Fitting a minibinder to a zinc ribbon domain-containing protein

How can a small helical protein grip a surface that is partly oily and partly polar? The site on this target, a zinc ribbon domain-containing protein from Pseudomonadota, mixes aromatic and aliphatic side chains with charges and exposed backbone. Covering the oily parts helps, but any polar group stripped of water needs a new partner.

Target sequence: MSKFKHHKYFAKEKSIQSYLLPNVCFKCQKSFKKPSSEDARVCPDCGGELIELSRKFSAPKSTDTAQWKKVKYLVDNGFYFQSVYELREDGGHYKVDYPATLSEAKEFVVRFKDQAI

Starting binder: SLLERIKIQFRKYKGPAKFRNRFYRLFERLNELLFIVRNKGSSKEEKEQARREIEEVEREYEKTVAEAEQ

A model of the two together, with the target as the first chain:
Amino acid sequence: MSKFKHHKYFAKEKSIQSYLLPNVCFKCQKSFKKPSSEDARVCPDCGGELIELSRKFSAPKSTDTAQWKKVKYLVDNGFYFQSVYELREDGGHYKVDYPATLSEAKEFVVRFKDQAI
Amino acid sequence: SLLERIKIQFRKYKGPAKFRNRFYRLFERLNELLFIVRNKGSSKEEKEQARREIEEVEREYEKTVAEAEQ
């Protein structure tokens, strides 16, 4: 029953289900929710490598190449859609939304380079 | 640092996907906890709790490494 519980205020029974993570194929521009397994790294459609992203990632439509270019740029620069924070003048840390466009992503990766994985 | 060790494991680990996923979750949690500790707006109690949770992340990191190496 236990793991990294009480991050906020409640243990979540759904923490086991969070092991179903989006696994993306950039060649096919598709996302596959996969359980933890030894074989979760191969795209079922093309045989290429799957890249696992944060559970918060929501895949663009497969035909939206502009959005997929943005996503690949972010991942190539160490942003797998993990939470990113900005420190503001009041001393507070605020979660930052991921960029909506590739141009914004280029600025984003520079600004938040110390939080890249 | 613990954060860098987790990043290295995530980037290089080629074993079962469940362990790579655990390294990523440890990174996510640690990153959030470090920002709580550094945040001037965090209360003394919030920082103390975050520091305790960082110790738990380190223990879980070591446990995950040990299991992954079996």

All structures and binding effects here are computed, not measured, and may be mistaken.

Initially, the binder's first helix lies against the target's Y80 and I117, while its second runs past target Q82, S83 and Y85 toward H93. Each mutant is compared with the template, the best design so far. Mutated positions are always the binder's.

How is predicted binding affected by R to M at position 11?

Result: Negatively. R11, in the first helix, only grazes target I117, and the mutant cannot be placed reliably on the target. So faint a contact does not explain the loss. The template stays.

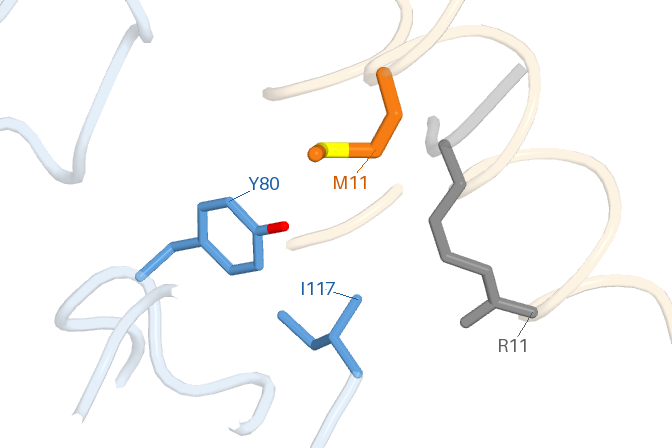
R to M at position 11 near target Y80 and I117, with the old side chain gray, the new one orange and target residues blue. The close-ups each come from a single predicted structure, whose polar contacts are dashed; only those that persist from model to model count as bonds in the text.

Are F to L at position 10 and F to H at position 27 likely to make the binder stickier?

Result: No, likely less sticky. F10 rests against target Y80 and I117, and F27, in the second helix, against target Q82 and I117. The mutant's placement is uncertain. Shrinking one ring to leucine and making the other polar may weaken this shared hydrophobic cover, though either could be responsible.

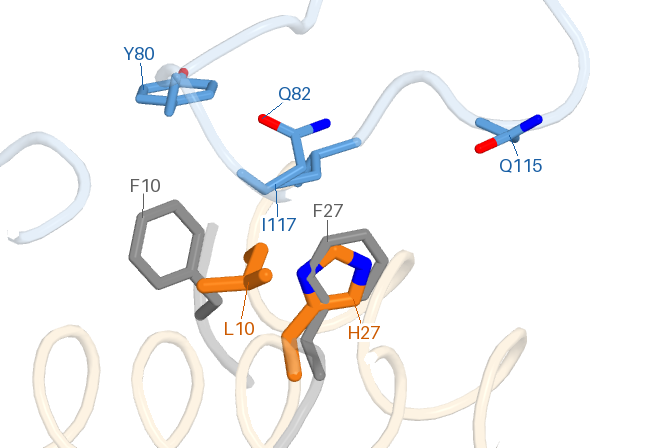
F to L at position 10 and F to H at position 27, with target Y80, Q82 and I117.

Is R to N at position 20 tolerated without loss of predicted affinity?

Result: Yes, with predicted affinity about unchanged. R20, in the second helix, has no lasting target contact to give up. The mutant's binding mode is doubtful, however, and the template keeps arginine.

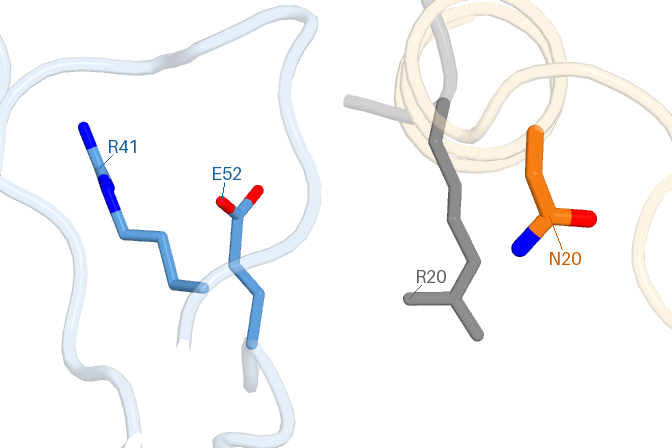
R to N at position 20, with target R41 and E52.

How is modelled binding affected by F to D at position 27 with E to D at position 32?

Result: Negatively, and no dependable complex emerges. Aspartate puts a charge where F27 covered target Q82 and I117, which is plausibly costly. E32, farther along the helix, only brushes target Y85, but the two effects cannot be separated.

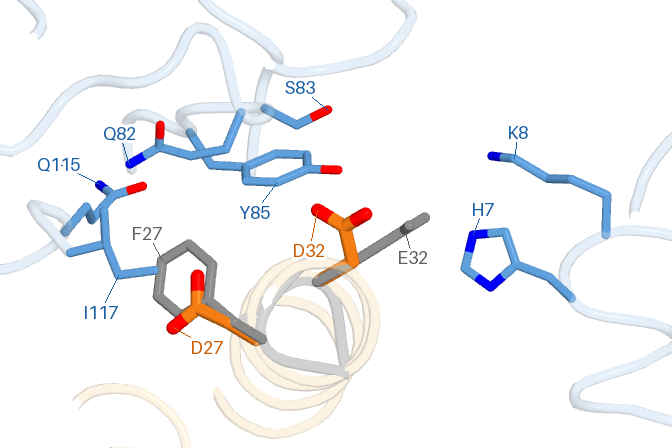
F to D at position 27 and E to D at position 32, with target Q82, Y85 and I117.

Is K to M at position 7 likely to make the binder stickier?

Result: No, likely less sticky. K7, in the first helix, lies along target I117 and hydrogen-bonds to the backbone of target A116. Methionine offers a similar flexible chain without the donor, which may be what is missed, although the mutant's position is unresolved.

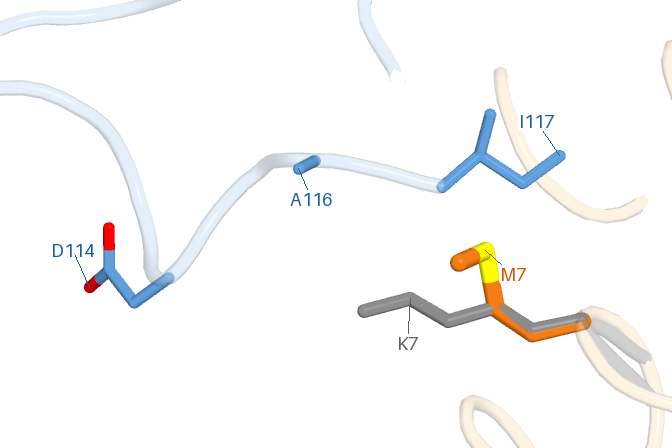
K to M at position 7, with target D114, A116 and I117.

Are K to Y at position 7 and E to S at position 28 tolerated?

Result: No, predicted affinity is lost, with no trustworthy arrangement to inspect. Tyrosine lacks the charged, flexible tip that reached the backbone of target A116, and serine may be too short to lean on target Q82 as E28 does. The template stays.

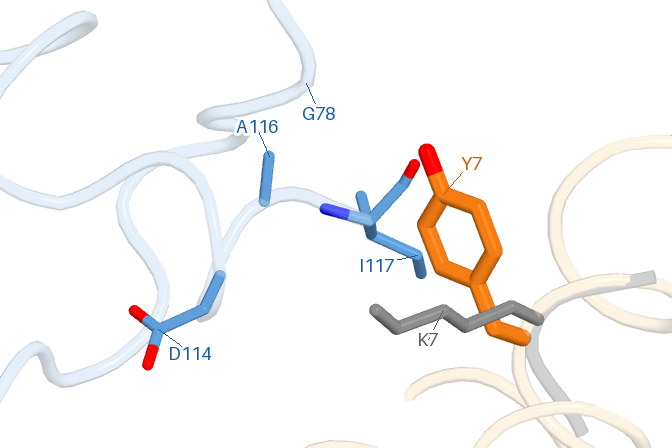
K to Y at position 7, with target D114, A116 and I117.

How is predicted binding affected by R to L at position 38 with K to L at position 40?

Result: Positively. At the end of the second helix, L38 settles against target H93, which arginine only skimmed. In the following loop, L40 contacts target G92, replacing K40's packing and backbone hydrogen bond with target G91. The binder shifts: its R11 gains a hydrogen bond to the backbone of target A116, while its F35 leaves target Q115. Nonpolar side chains may suit this ring and glycine turn, though neither leucine earns separate credit. This mutant becomes the template.

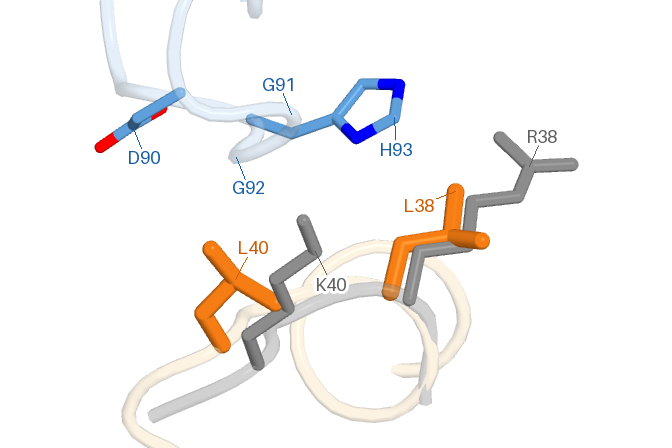
R to L at position 38 and K to L at position 40, with target G91, G92 and H93.

Is F to W at position 27 likely to make the binder stickier?

Result: No, likely much less sticky, with no convincing fit. Tryptophan is still aromatic, so the space F27 fills against target Q82 and I117 may simply be too small for it.

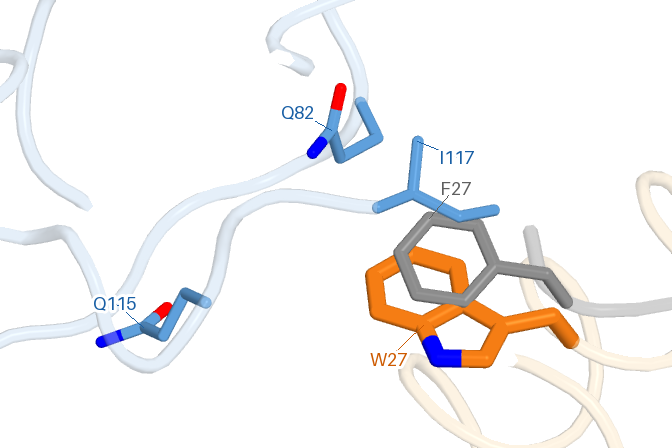
F to W at position 27, with target Q82, Q115 and I117.

Is E to W at position 32 tolerated?

Result: No, predicted affinity is lost. E32 sits just within reach of target K56, S83 and Y85. A bulky neutral ring may suit these polar neighbors less than an acid does, but the mutant's placement is too uncertain to tell.

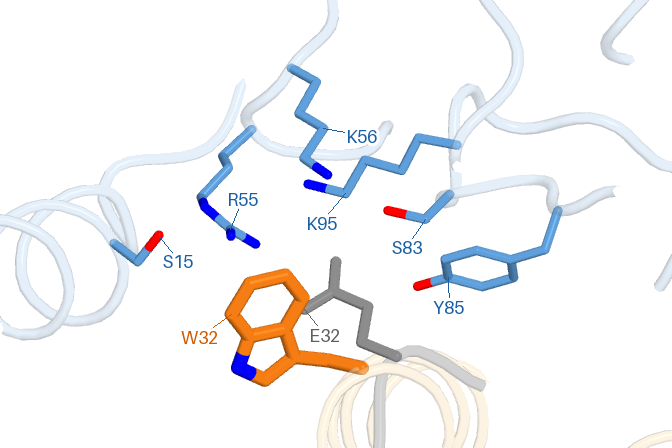
E to W at position 32, with target K56, S83 and Y85.

How is modelled binding affected by R to M at position 11 in the current template?

Result: Very negatively, with no reliable complex. R11 now lies on target I117 and donates a hydrogen bond to the backbone of target A116, which methionine cannot do. That may deepen the loss, but cannot be the whole story, since this mutation also hurt before the bond existed.

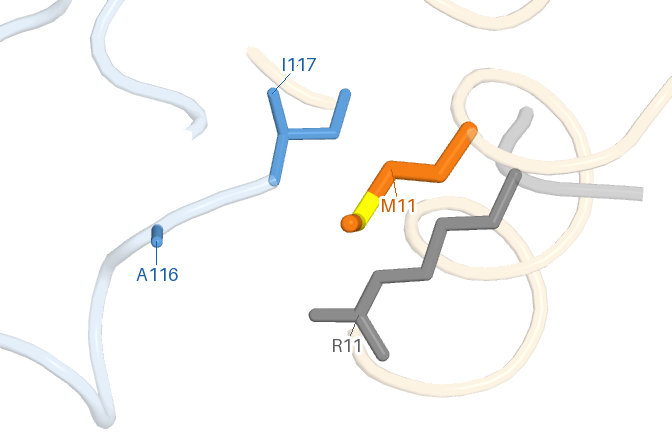
R to M at position 11, with target A116 and I117.

Is R to F at position 11 likely to make the binder stickier?

Result: No, likely much less sticky, and its placement is again unclear. A ring could in principle cover target I117, but it cannot bond to target A116. Like methionine, it removes a positive charge, which may matter near the target's C-terminus.

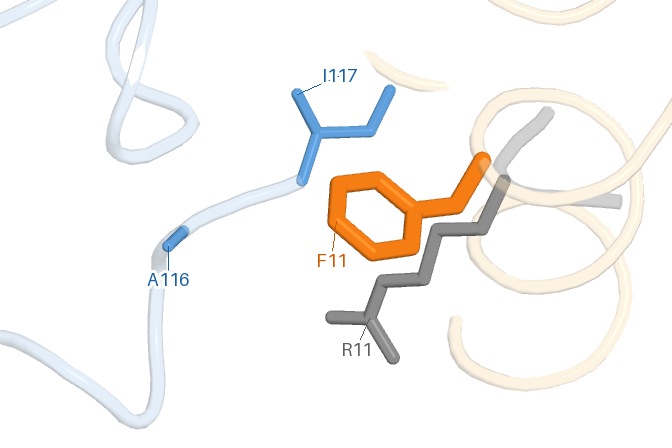
R to F at position 11, with target A116 and I117.

Are F to Y at position 27 and L to F at position 40 tolerated?

Result: No, predicted affinity falls sharply, and no clear binding mode remains. Tyrosine adds a hydroxyl where F27 meets target Q82 and I117, while phenylalanine adds bulk where L40 meets target G92. Either might crowd the interface. The template stays.

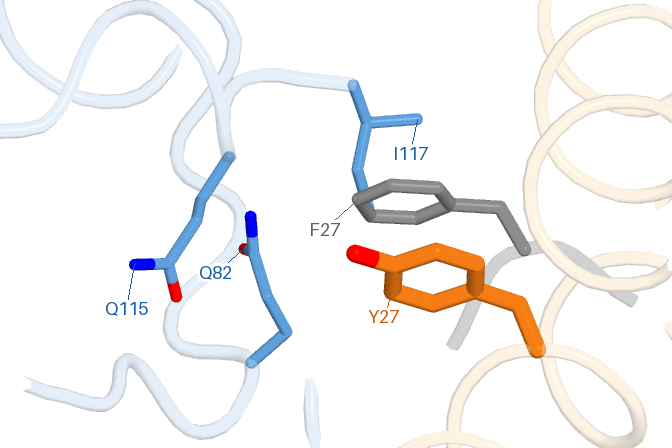
F to Y at position 27, with target Q82, Q115 and I117.

How is predicted binding affected by F to H at position 35?

Result: Very positively. F35, late in the second helix, rests on target Y85. Histidine keeps that contact and adds a hydrogen bond to target H93, suggesting that this spot rewards a ring with polar atoms. Binder N39 also engages target G92 and the H93 backbone, and binder K7 packs against target I117, although L40 lets go of target G92. This mutant becomes the template.

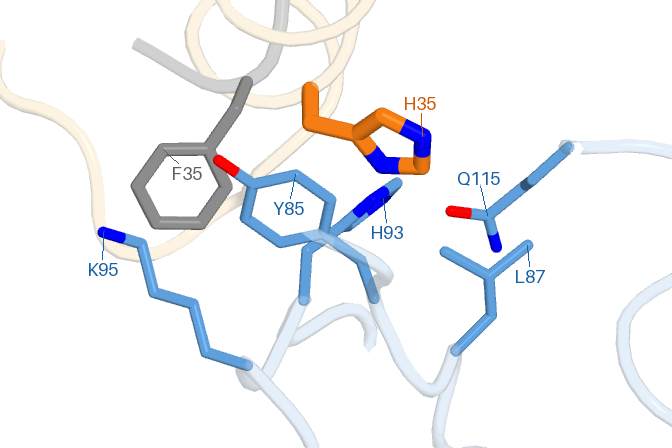
F to H at position 35, with target Y85 and H93.

Is Y to F at position 24 likely to make the binder stickier?

Result: Yes, likely stickier. Y24, in the second helix, contacts target Y80 and I117. Phenylalanine keeps both and adds target S54 and Q82, perhaps nestling closer without the hydroxyl. Binder R25 gains a hydrogen bond to the backbone of target S36, and binder E28 a salt bridge to target K56, while binder K18 and N21 release target E38 and S37. The template adopts F24.

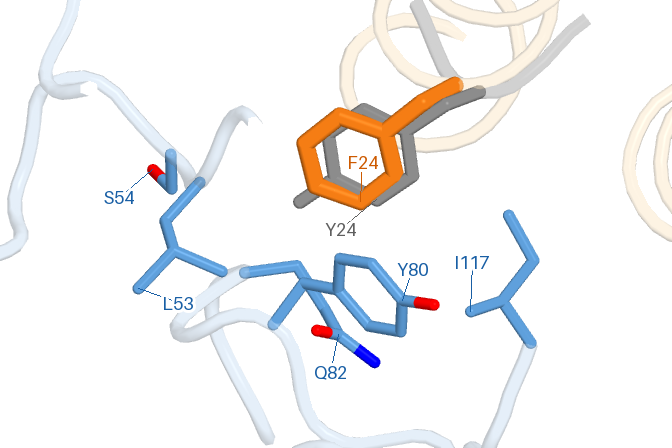
Y to F at position 24, with target S54, Y80, Q82 and I117.

Are R to Q at position 29 and N to R at position 31 tolerated?

Result: No, predicted affinity falls sharply. R29 had no stable partner, and glutamine only grazes the target's F10. N31 hydrogen-bonded to the backbone of target S83, whereas the longer arginine reaches target Q115 instead. The binder moves, and the bridge from its E28 to target K56 breaks. Losing a short backbone anchor is a plausible cause, though untested alone.

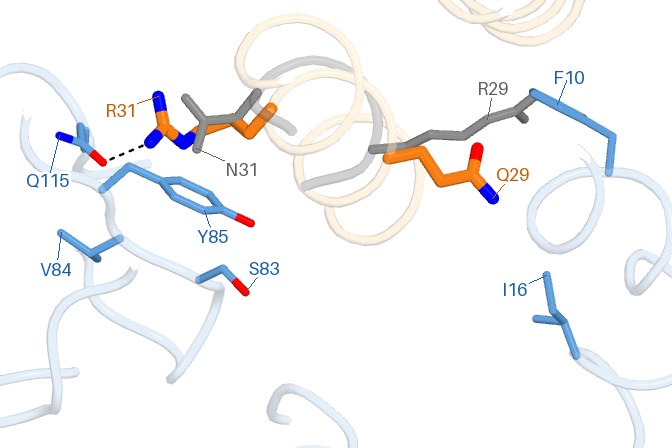
R to Q at position 29 and N to R at position 31, with target F10, S83 and Q115.

How is modelled binding affected by P to N at position 16 with E to D at position 32?

Result: Positively. P16, in the loop before the second helix, skimmed target D39, and asparagine has no steady partner. E32 by now forms a salt bridge with target K56. The shorter aspartate keeps it and moves its hydrogen bond from target S83 to Y85. Binder R20 also gains a bond to the backbone of target L50. Either mutation may be helping, and both enter the template.

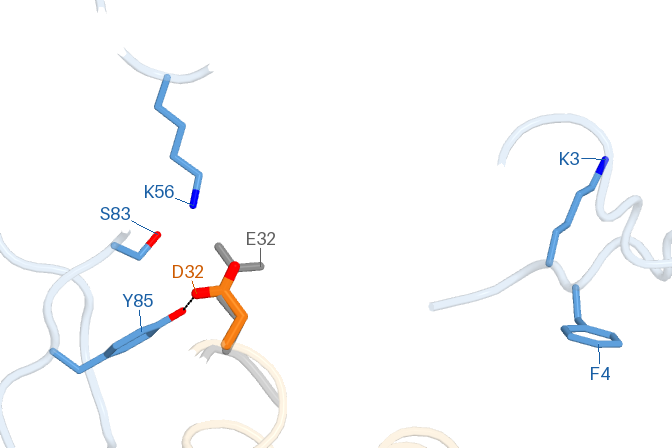
E to D at position 32, with target K56, S83 and Y85.

Are R to E at position 11 and R to V at position 25 likely to make the binder stickier?

Result: No, likely much less sticky. R11 is back to grazing target I117, but R25, in the second helix, bonds to the backbone of target S36 and pairs with target E52. Neither replacement holds a contact. The binder shifts, and its R20 loses target L50. R25's lost bonds offer a ready explanation, though reversing the charge at position 11 may contribute.

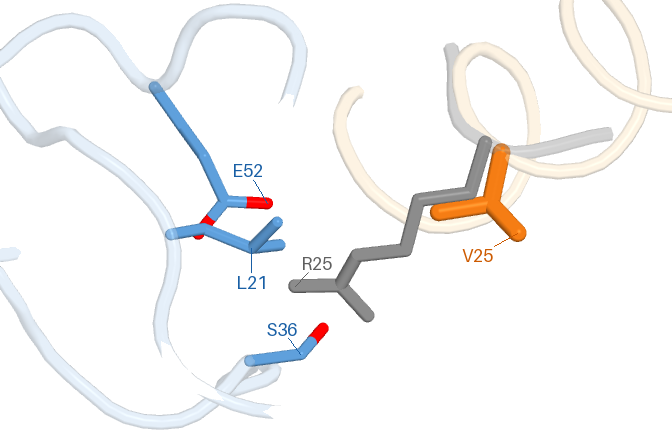
R to V at position 25, with target L21, S36 and E52.

Are F to Y at position 10 and H to L at position 35 tolerated?

Result: No, predicted affinity falls sharply. Y10 keeps phenylalanine's packing on target Y80 and I117 and adds a hydrogen bond to Y80. L35 still touches target Y85 and H93 but lacks histidine's hydrogen bond. The binder shifts, pulling its F24 and E28 off target Q82. The missing bond fits the earlier preference for histidine, but Y10 may share the blame. The template stays.

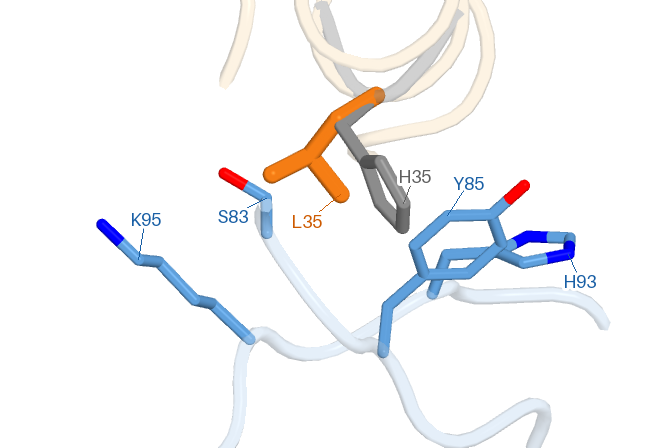
H to L at position 35, with target Y85 and H93.

The best design therefore carries P to N at position 16, Y to F at 24, E to D at 32, F to H at 35, R to L at 38 and K to L at 40. Its modelled interface is confident, and it is predicted to bind far better than the start.

Final binder: SLLERIKIQFRKYKGNAKFRNRFFRLFERLNDLLHIVLNLGSSKEEKEQARREIEEVEREYEKTVAEAEQ

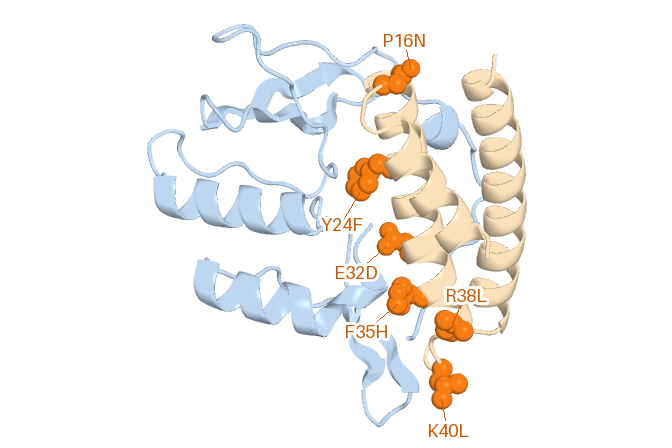
The final complex, with the target pale blue, the binder pale orange and the changed side chains as orange spheres.

What does this target want? The predictions favor phenylalanines at binder positions 10, 24 and 27, clustered over target Y80, Q82 and I117. Beside them they favor K7, which reaches the backbone of target D114 and A116, and R11, whose role is less clear. At the other end they favor histidine at 35, touching target Y85 and bonding to H93, along with leucines at 38 and 40, tested only together, and N39 against the target's glycine turn.

Polar contacts complete the modelled interface: binder R20 with target E49 and L50, R25 with target S36 and E52, N31 with the target S83 backbone, and a small acid at 32 with target K56 and Y85. The predictions argue against tryptophan at 27 or 32, a hydroxyl at 24 and nonpolar replacements at 7 or 11. Less directly, they discourage polar groups at 27 and replacing the hydrogen-bonding side chains at 25, 31 and 35.